The target was the probable mitochondrial tetraacyldisaccharide 4'-kinase (LPXK) of Arabidopsis thaliana.

Target sequence: IASSLYGVALQIRRSLYRYSLLQKHRLPVPVISVGNLSWGGNGKTPMVEYISQFLVDSGLTPLILTRGYAGGDEVKMLERHLRGGPVKIGVGANRAATAALFLDKYGCVDSSSLRSFFDLHERAQVWTISEKIGCIILDDGMQHWSLSRDLEIVMLNGLNPWGNGHLMPHGPLREPLLALERADVAVVHHVDLITKQSLRDIENMIQGFKKSIPIFYSKMVPKYLFDVKNARSHVALEALRCASVLCVSAIGSADAFVKSIEMTGAHYVDRLDFSDHHLFEAEDVETMSRRAKGLEHKSNCKPIIVVTEKDYDRDPEILKCLDSYTVLVLCSELQITPILETDVDSFNYTLMKALAAKFYVSS

Starting nanobody, numbered sequentially along the chain: QVQLVESGGGVVQPGRSLRLSCAASGFTFSFYAMAWYRQAPGKQRELVAFISVGGDWTNYADSVKGRFTISRDNSKNTMYLQMNSLKPEDTAVYYCARVIIWETSGKHRAFDYWGQGTQVTVSS

Structure prediction before any mutation:
């Protein structure tokens, strides 16, 4: 019954567009969509943050629009990272309405100023940061059709780009792979964790759907840790050197997380993997404690428990219940990786060129 | 049909407590952020408290911080406002509202439905 009602709603929506009763909204500032074709571990949220920080550094104030589904762990992590800066984060299912509210409240940089910004940016001086919104970033925007975008970036998990090849609920795909034809840029994430042959296979598959699509590459780079009992703490990665570490995660890329910890020089690394998006409960905390005690016995030293940012932001308070152990959160950043002939400058130029094109019209 | 029904209002002496409830129906409650607003006679409606979908984001008006606590029980489709240490200036009609847009900073919100309100009167 629910699927039948959904099907009817889709037909009504399709008919409304056909008879020009619904319009795509075109906003007065550039719109970047960052999305994916499948759930899990594809670097979407880190890319939103990367683009946001790049725009701020260039002198534009970004507005991030997100749905803020139940739990909102990705929104909480994003806010924690961008707190204190000029970035605005709006939450709402109707992205066009959310955009309209925030453009009304904060104002937007006018078209002539944006054109000048993009025309001069190649060797530009740092612009004075404005409270007015200069660019909109759609977090998870690929499936949101009611808002025109100027750039569609599609993130792919290099470790598992296609899942089982099936749409939800039978597999992790949110759209058929043909949807890659809508992408302006593809980014393969976790490229440091896959073989050269796997990367070539992914590239060939992408290019099979869109031959000329630019493909860029990214990875997560660990930067520091903080203690769950003091989120403002800053612990250097070297604190894990020669330590016994228990890695705990409920994410789609647990192998990537564990490998990052192993690369810190930890003496002994054990892991406790939960399913993606698992919300930790009291029983889970007990399991973590038992596993840590076992590791303590085996290693003859008290282990450090390390979790991901996503797991922390999902429920920061539950992890504080591990009173007997130090619990640290690994904080990482997305880095555009120069593989083949692509580098960070090339991605940033591609981004800015695509946005500038919004303002290069013959008139 | 979206319905928001407030209850728990009444007349109380200063310093006492009240607990307001907002029963929601006609929509999937767990998908929406919620807020309490109040309106004193002759005044504009003002935010009292906001709570996110999962309950992990809350904001309060400065005038009620430390005295009022917003909460929600998604299994019962109900939002609550615990009001302690009530003052005469808390006298108002209290409305629950469904929030459709909110900013993580807490500065801006948009609402699409309001309840009918419940009267809270704080007087000796």
């Amino acid at each position: 019954i629910a699927s039948s009602l959904y099907g009817v709603a889709l037909q009504i929506r399709r008919s409304l567009y056909r008879y020009s009763l619904l319009q795509k909204h075109r906003l007065p500032v550039p719109v970047i969509s960052v999305g994916n074709l499948s759930w899990g571990g594809n670097g979407k949220t880190p890319m939103v943050e990367y683009i946001s920080q790049f725009l701020v550094d260039s002198g534009l104030t970004p507005l991030i629009l997100t749905r803020g589904y139940a739990g909102g762990d990705e929104v909480k992590m994003l806010e924690r990272h961008l707190r204190g800066g000029p970035v605005k984060i709006g939450v709402g299912a109707n992205r066009a309405a959310t955009a309209a509210l925030f453009l009304d409240k904060y104002g937007c940089v006018d078209s002539s100023s944006l054109r000048s910004f993009f025309d001069l940016h190649e060797r530009a001086q740092v612009w004075t940061i404005s409270e007015k919104i200069g660019c909109i970033i759609l977090d998870d925007g690929m499936q949101h059709w009611s808002l025109s975008r100027d750039l569609e970036i599609v993130m792919l998990n290099g470790l598992n780009p296609w899942g089982n090849g099936h749409l939800m609920p039978h597999g992790p795909l949110r759209e058929p792979l043909l949807a890659l034809e809508r992408a302006d840029v593809a980014v393969v994430h976790h490229v440091d964790l896959i073989t050269k042959q796997s990367l070539r296979d992914i590239e060939n598959m992408i290019q099979g759907f869109k031959k000329s699509i630019p493909i860029f590459y990214s990875k997560m780079v660990p930067k520091y840790l903080f203690d769950v009992k003091n989120a403002r703490s800053h612990v250097a990665l070297e604190a894990l050197r020669c330590a016994s570490v228990l890695c705990v995660s409920a994410i789609g890329s647990a192998d990537a997380f564990v490998k990052s910890i192993e690369m810190t020089g930890a003496h002994y690394v054990d892991r406790l993997d939960f399913s993606d998006h698992h919300l930790f409960e009291a029983e889970d905390v007990e399991t973590m404690s038992r596993r840590a005690k076992g590791l303590e016995h085996k290693s003859n030293c008290k282990p450090i428990i390390v979790v991901t940012e996503k797991d922390y932001d999902r429920d920061p308070e539950i992890l504080k219940c591990l009173d007997s152990y130090t619990v640290l959160v690994l904080c990482s950043e997305l880095q555009i990786t120069p593989i083949l002939e692509t580098d960070v400058d090339s991605f940033n130029y591609t981004l800015m060129k695509a946005l500038a094109a919004k303002f290069y019209v013959s008139s | 049909q979206v319905q928001l029904v407030e209850s728990g209002g009444g007349v109380v002496q200063p310093g006492r407590s009240l607990r307001l409830s907002c029963a929601a129906s006609g929509f999937t409650f767990s998908f929406y952020a919620m807020a309490w607003y109040r309106q004193a006679p002759g005044k504009q409606r003002e935010l009292v408290a906001f709570i996110s979908v999962g309950g992990d984001w809350t904001n309060y008006a400065d005038s009620v911080k430390g005295r009022f606590t917003i909460s929600r029980d998604n299994s019962k489709n109900t939002m609550y406002l615990q009001m302690n240490s009530l003052k005469p200036e808390d006298t108002a009609v209290y409305y629950c509202a469904r929030v459709i847009i909110w900013e993580t900073s807490g500065k801006h919100r948009a609402f699409d439905y309001w309840g009918q309100g419940t009267q809270v009167t704080v007087s000796s």

All structures and binding effects described here came from computation, not measurement.

## Mutant 1: Tyr32Ser

The Tyr32Ser mutant's predicted affinity was far lower than that of the starting design, the initial baseline. Tyr32, in CDR1, had made no steady target contact, yet with serine the binder could not be placed reliably. The contacts did not explain this; the ring may have supported the binding loops.

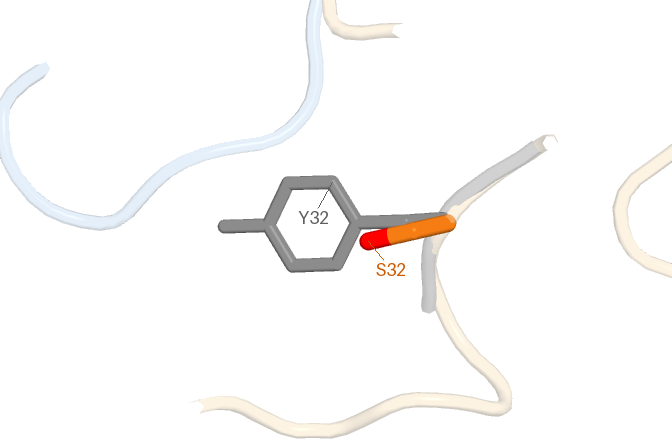
Tyr32Ser, with the old side chain gray and the new one orange; target residues, blue in close-ups, were too distant to draw. In every panel, a dashed line is a polar contact in that particular model; the discussion ignores those that don't recur across predictions.

## Mutant 2: Thr104Asn

Thr104Asn was set against the baseline, and its modelled binding was far inferior. In CDR3, Thr104 had rested against target Ile89, their backbones hydrogen-bonded. The mutant adopted a different pose, with Asn104 bonding to the backbone of target Gly85 instead. Beta-branched threonine favors an extended chain, which probably suited pairing with this target strand.

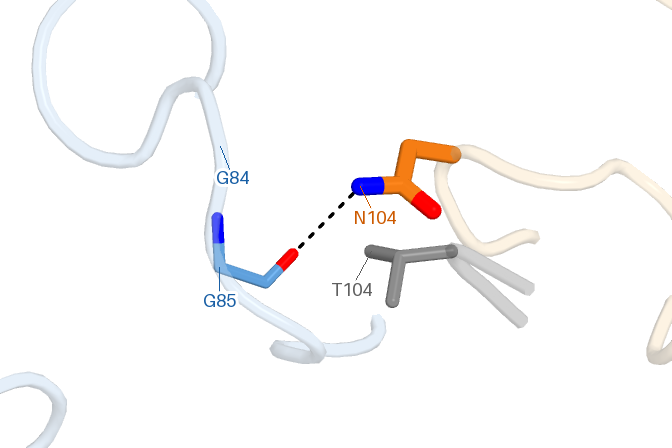
Thr104Asn with target Gly84 and Gly85.

## Mutant 3: Ser30His + Ala110Ile

Ser30His + Ala110Ile was expected to come out about level with the baseline if tested. CDR1 position 30 traded a glancing contact with target Ala70 for one with Tyr69. In CDR3, Ile110 packed against target Leu101, which alanine had only grazed. CDR2 contacts also shifted, but the pair brought no net benefit and was not kept.

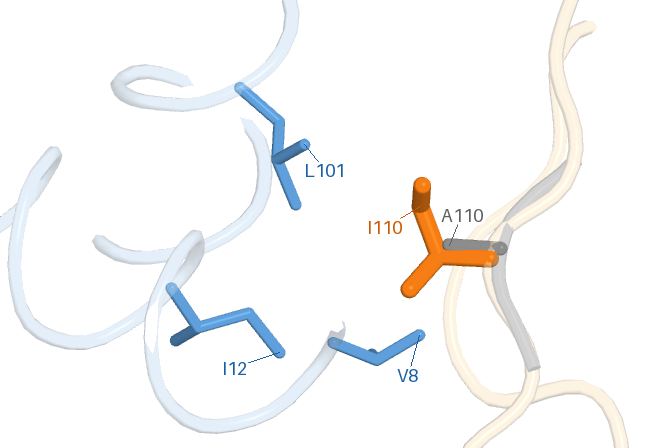
Ala110Ile with target Val8, Ile12 and Leu101.

## Mutant 4: Tyr32Ala

The binder received Tyr32Ala, and the computed outcome was a steep decline from the baseline. As with serine, no dependable pose emerged. Neither small residue, polar or nonpolar, could replace tyrosine, suggesting that its bulk or ring mattered even without a steady target contact.

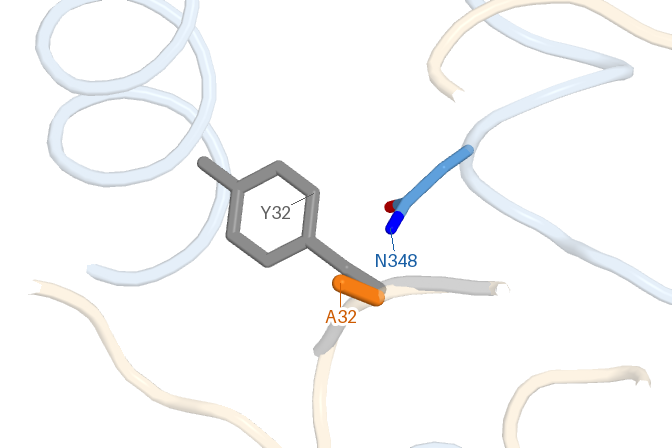
Tyr32Ala with target Asn348.

## Mutant 5: Ile101Tyr + Ala110Leu

Ile101Tyr + Ala110Leu gave a binder predicted to be much looser than the baseline. Binder Ile101 had nestled against Ala97, Thr98 and Leu101 of a target helix, while binder Ala110 brushed the same leucine. With both CDR3 side chains enlarged, the pose became uncertain. Crowding was a plausible cause, though neither substitution could be blamed individually.

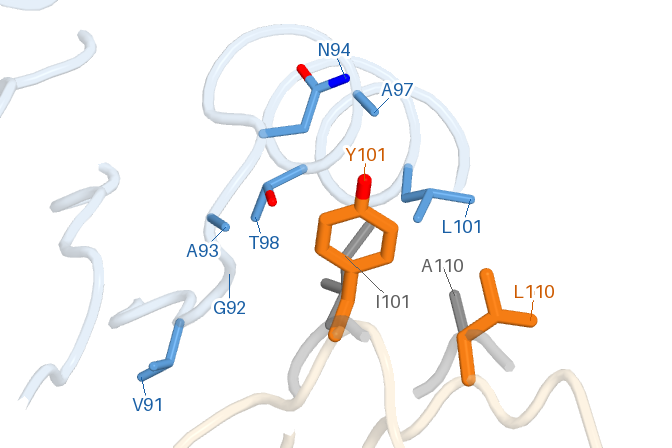
Ile101Tyr + Ala110Leu with target residues including Ala97, Thr98 and Leu101.

## Mutant 6: Val53Ser + Ala110Val

For Val53Ser + Ala110Val, computed affinity was higher than the baseline's. In CDR2, Val53 had leaned on target Ala70, whereas serine lightly touched Gly68 and Tyr69 in a target loop. Val110 reached target Leu101 more fully than alanine had. Elsewhere, binder Trp57 gained packing against target Val75, and binder Asp56 exchanged packing on target Lys76 for a backbone hydrogen bond to it and contact with target Gly72.

A small polar residue may have suited the loop, and valine the hydrophobic helix face. However, mutant 3 had shown similar changes at positions 56 and 110 without benefit, so the credit remained unassigned. Both substitutions entered the baseline.

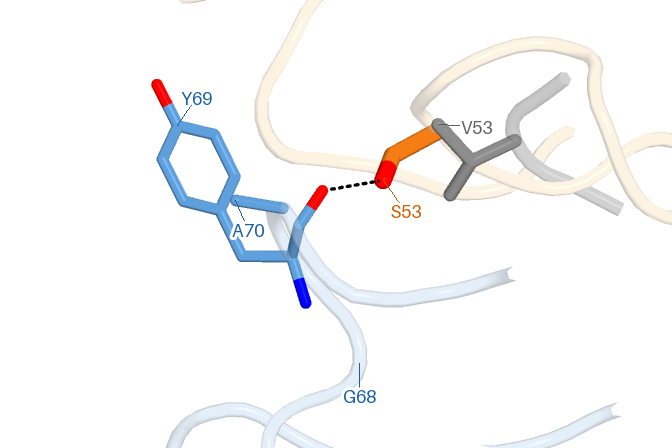
Val53Ser with target Gly68, Tyr69 and Ala70.

## Mutant 7: His108Tyr

Compared with the updated baseline, His108Tyr was slightly superior in predicted binding. This CDR3 histidine had contacted target Lys105 and Tyr106, hydrogen-bonding to the latter. Tyrosine instead lay along target Leu101, Phe102 and Lys105 and bonded to the Leu101 backbone. Binder Ile101 also gained contact with target Phe102, and binder Asp56 regained its packing on target Lys76. The larger ring probably covered the helix a little better, and it was carried forward.

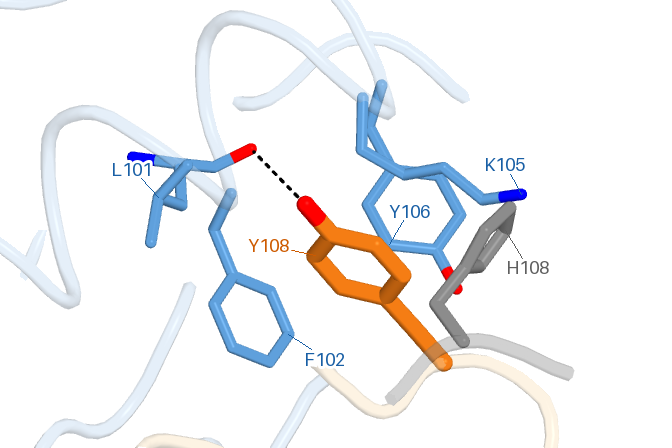
His108Tyr with target Leu101, Phe102, Lys105 and Tyr106.

## Mutant 8: Trp102Phe

Trp102Phe was expected to fall behind the baseline in a binding test. Phenylalanine preserved this CDR3 position's packing and backbone pairing with target Val91, so the local contacts did not explain the drop. Farther away, binder Asp56 lost its backbone hydrogen bond to target Lys76, while binder Glu103 met target Lys88. The broader indole may have seated the binder better, and tryptophan stayed.

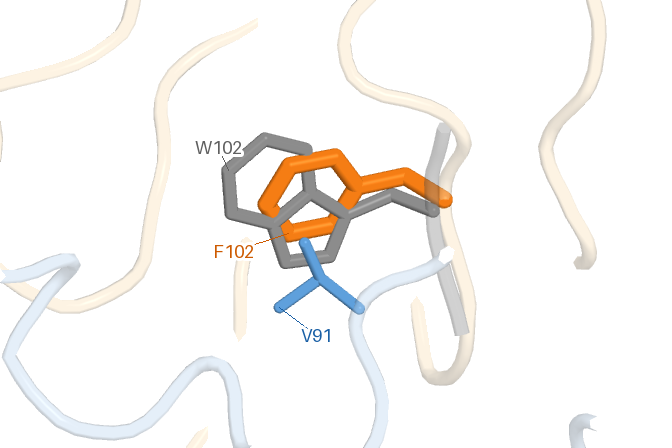
Trp102Phe with target Val91.

## Mutant 9: Asp56His + Tyr113Ile

Asp56His + Tyr113Ile was introduced, and modelled binding showed essentially no change from the baseline. His56 kept the backbone hydrogen bond to target Lys76 but packed against target Leu279 instead. CDR3 position 113 lost a faint contact with target Leu5. The pose shifted, bringing binder Ser52 against target Gly71 while costing contacts with target Tyr69 and Leu101. A negative charge at position 56 seemed dispensable in this pairing, which was not retained.

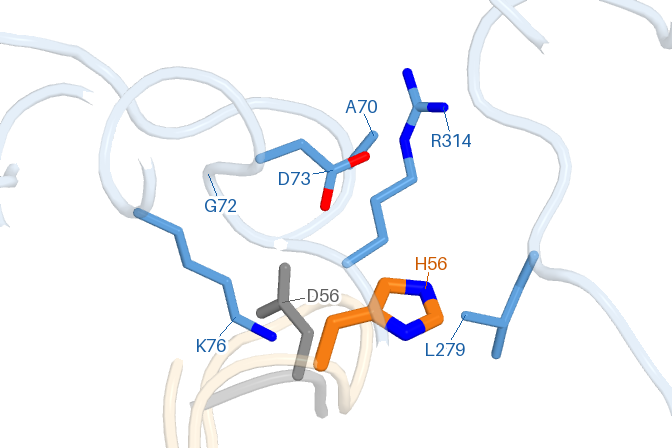
Asp56His with target residues including Gly72, Lys76 and Leu279.

## Mutant 10: Trp102Val + Thr104Phe

With Trp102Val + Thr104Phe, the prediction was a far looser binder than the baseline. The original residues had paired backbone to backbone with target Val91 and Ile89, and the mutant had no convincing pose. Shrinking one side chain while enlarging the other probably disrupted that pairing, although their effects could not be separated.

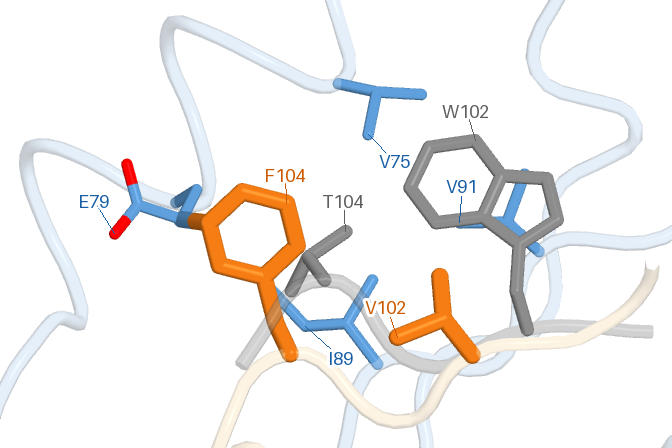
Trp102Val + Thr104Phe with target Val75, Glu79, Ile89 and Val91.

## Mutant 11: Ile100Lys + Ile101Val

The modelled affinity of Ile100Lys + Ile101Val was higher than the baseline's. In CDR3, Ile100 had only skimmed target Ile12, Val91, Gly92, Ala93 and Leu101. Lysine settled against that leucine, perhaps because its flexible hydrocarbon stem could pack while its charge stayed solvated. Val101 kept isoleucine's contacts with target Thr98, Leu101 and Phe102. This mutant became the baseline.

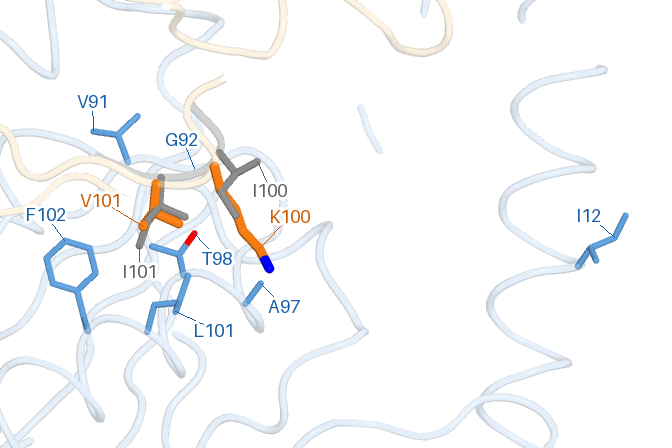
Ile100Lys + Ile101Val with target residues including Thr98, Leu101 and Phe102.

## Mutant 12: Val101Ile

If tested, the reversion Val101Ile was expected to finish roughly level with the baseline. Both side chains met target Thr98, Leu101 and Phe102, and binder Glu103 picked up contact with target Lys88. Since restoring isoleucine made little difference, the preceding gain probably came from Lys100. Valine remained in place.

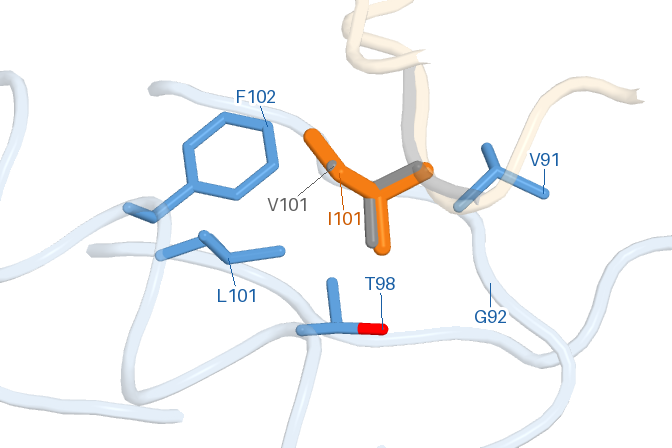
Val101Ile with target Val91, Gly92, Thr98, Leu101 and Phe102.

## Mutant 13: Phe31Val

The substitution Phe31Val left computed binding about the same as the baseline's. Either side chain at this CDR1 position rested on target Tyr69, suggesting that the contact did not require an aromatic ring. The baseline kept phenylalanine.

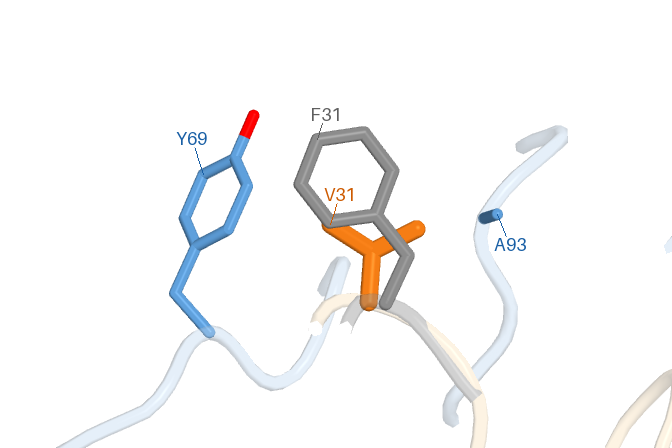
Phe31Val with target Tyr69 and Ala93.

## Mutant 14: Trp57His

The change Trp57His was made, and predicted binding declined from the baseline. In CDR2, tryptophan had spanned Val75, Lys76 and Glu79 of a target helix. Histidine reached only the lysine, although binder Asp56 gained contact with target Gly72. The smaller, more polar ring apparently covered too little of the helix and was not adopted.

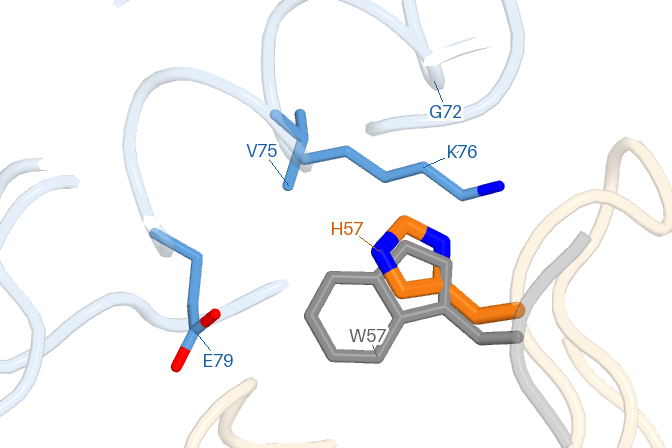
Trp57His with target Gly72, Val75, Lys76 and Glu79.

## Final design

The best design was mutant 11, carrying Val53Ser + Ile100Lys + Ile101Val + His108Tyr + Ala110Val. Its predicted binding ranked far above the starting design's, and its interface was modelled with confidence.

Final sequence: QVQLVESGGGVVQPGRSLRLSCAASGFTFSFYAMAWYRQAPGKQRELVAFISSGGDWTNYADSVKGRFTISRDNSKNTMYLQMNSLKPEDTAVYYCARVKVWETSGKYRVFDYWGQGTQVTVSS

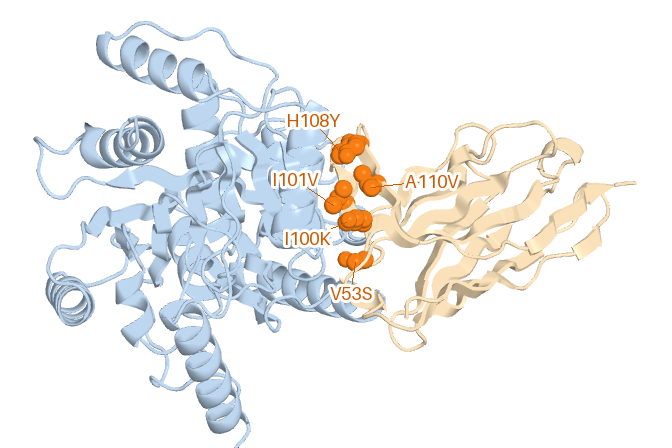
The final complex, with the target pale blue, the binder pale orange and side chains that differ from the start as orange spheres.

The predictions favored a CDR3 that paired with the target strand at Ile89 and Val91, using threonine at binder position 104 and tryptophan at 102. Against the target helix spanning Thr98 to Tyr106, they favored lysine at binder position 100, valine or isoleucine at 101 and, slightly, tyrosine at 108. Binder Glu103 hydrogen-bonded to target Tyr106 but was never varied. Binder Ser53 and Val110 were favored as a pair. Large aromatics were preferred at binder position 57, across target Val75, Lys76 and Glu79, and at 32, where tyrosine ultimately rested on target Ala93.

Binder positions 30, 31, 56 and 113 appeared tolerant of the substitutions tried. The predictions argued against shrinking binder Tyr32, Trp57 or Trp102, replacing Thr104, or enlarging positions 101 and 110 together.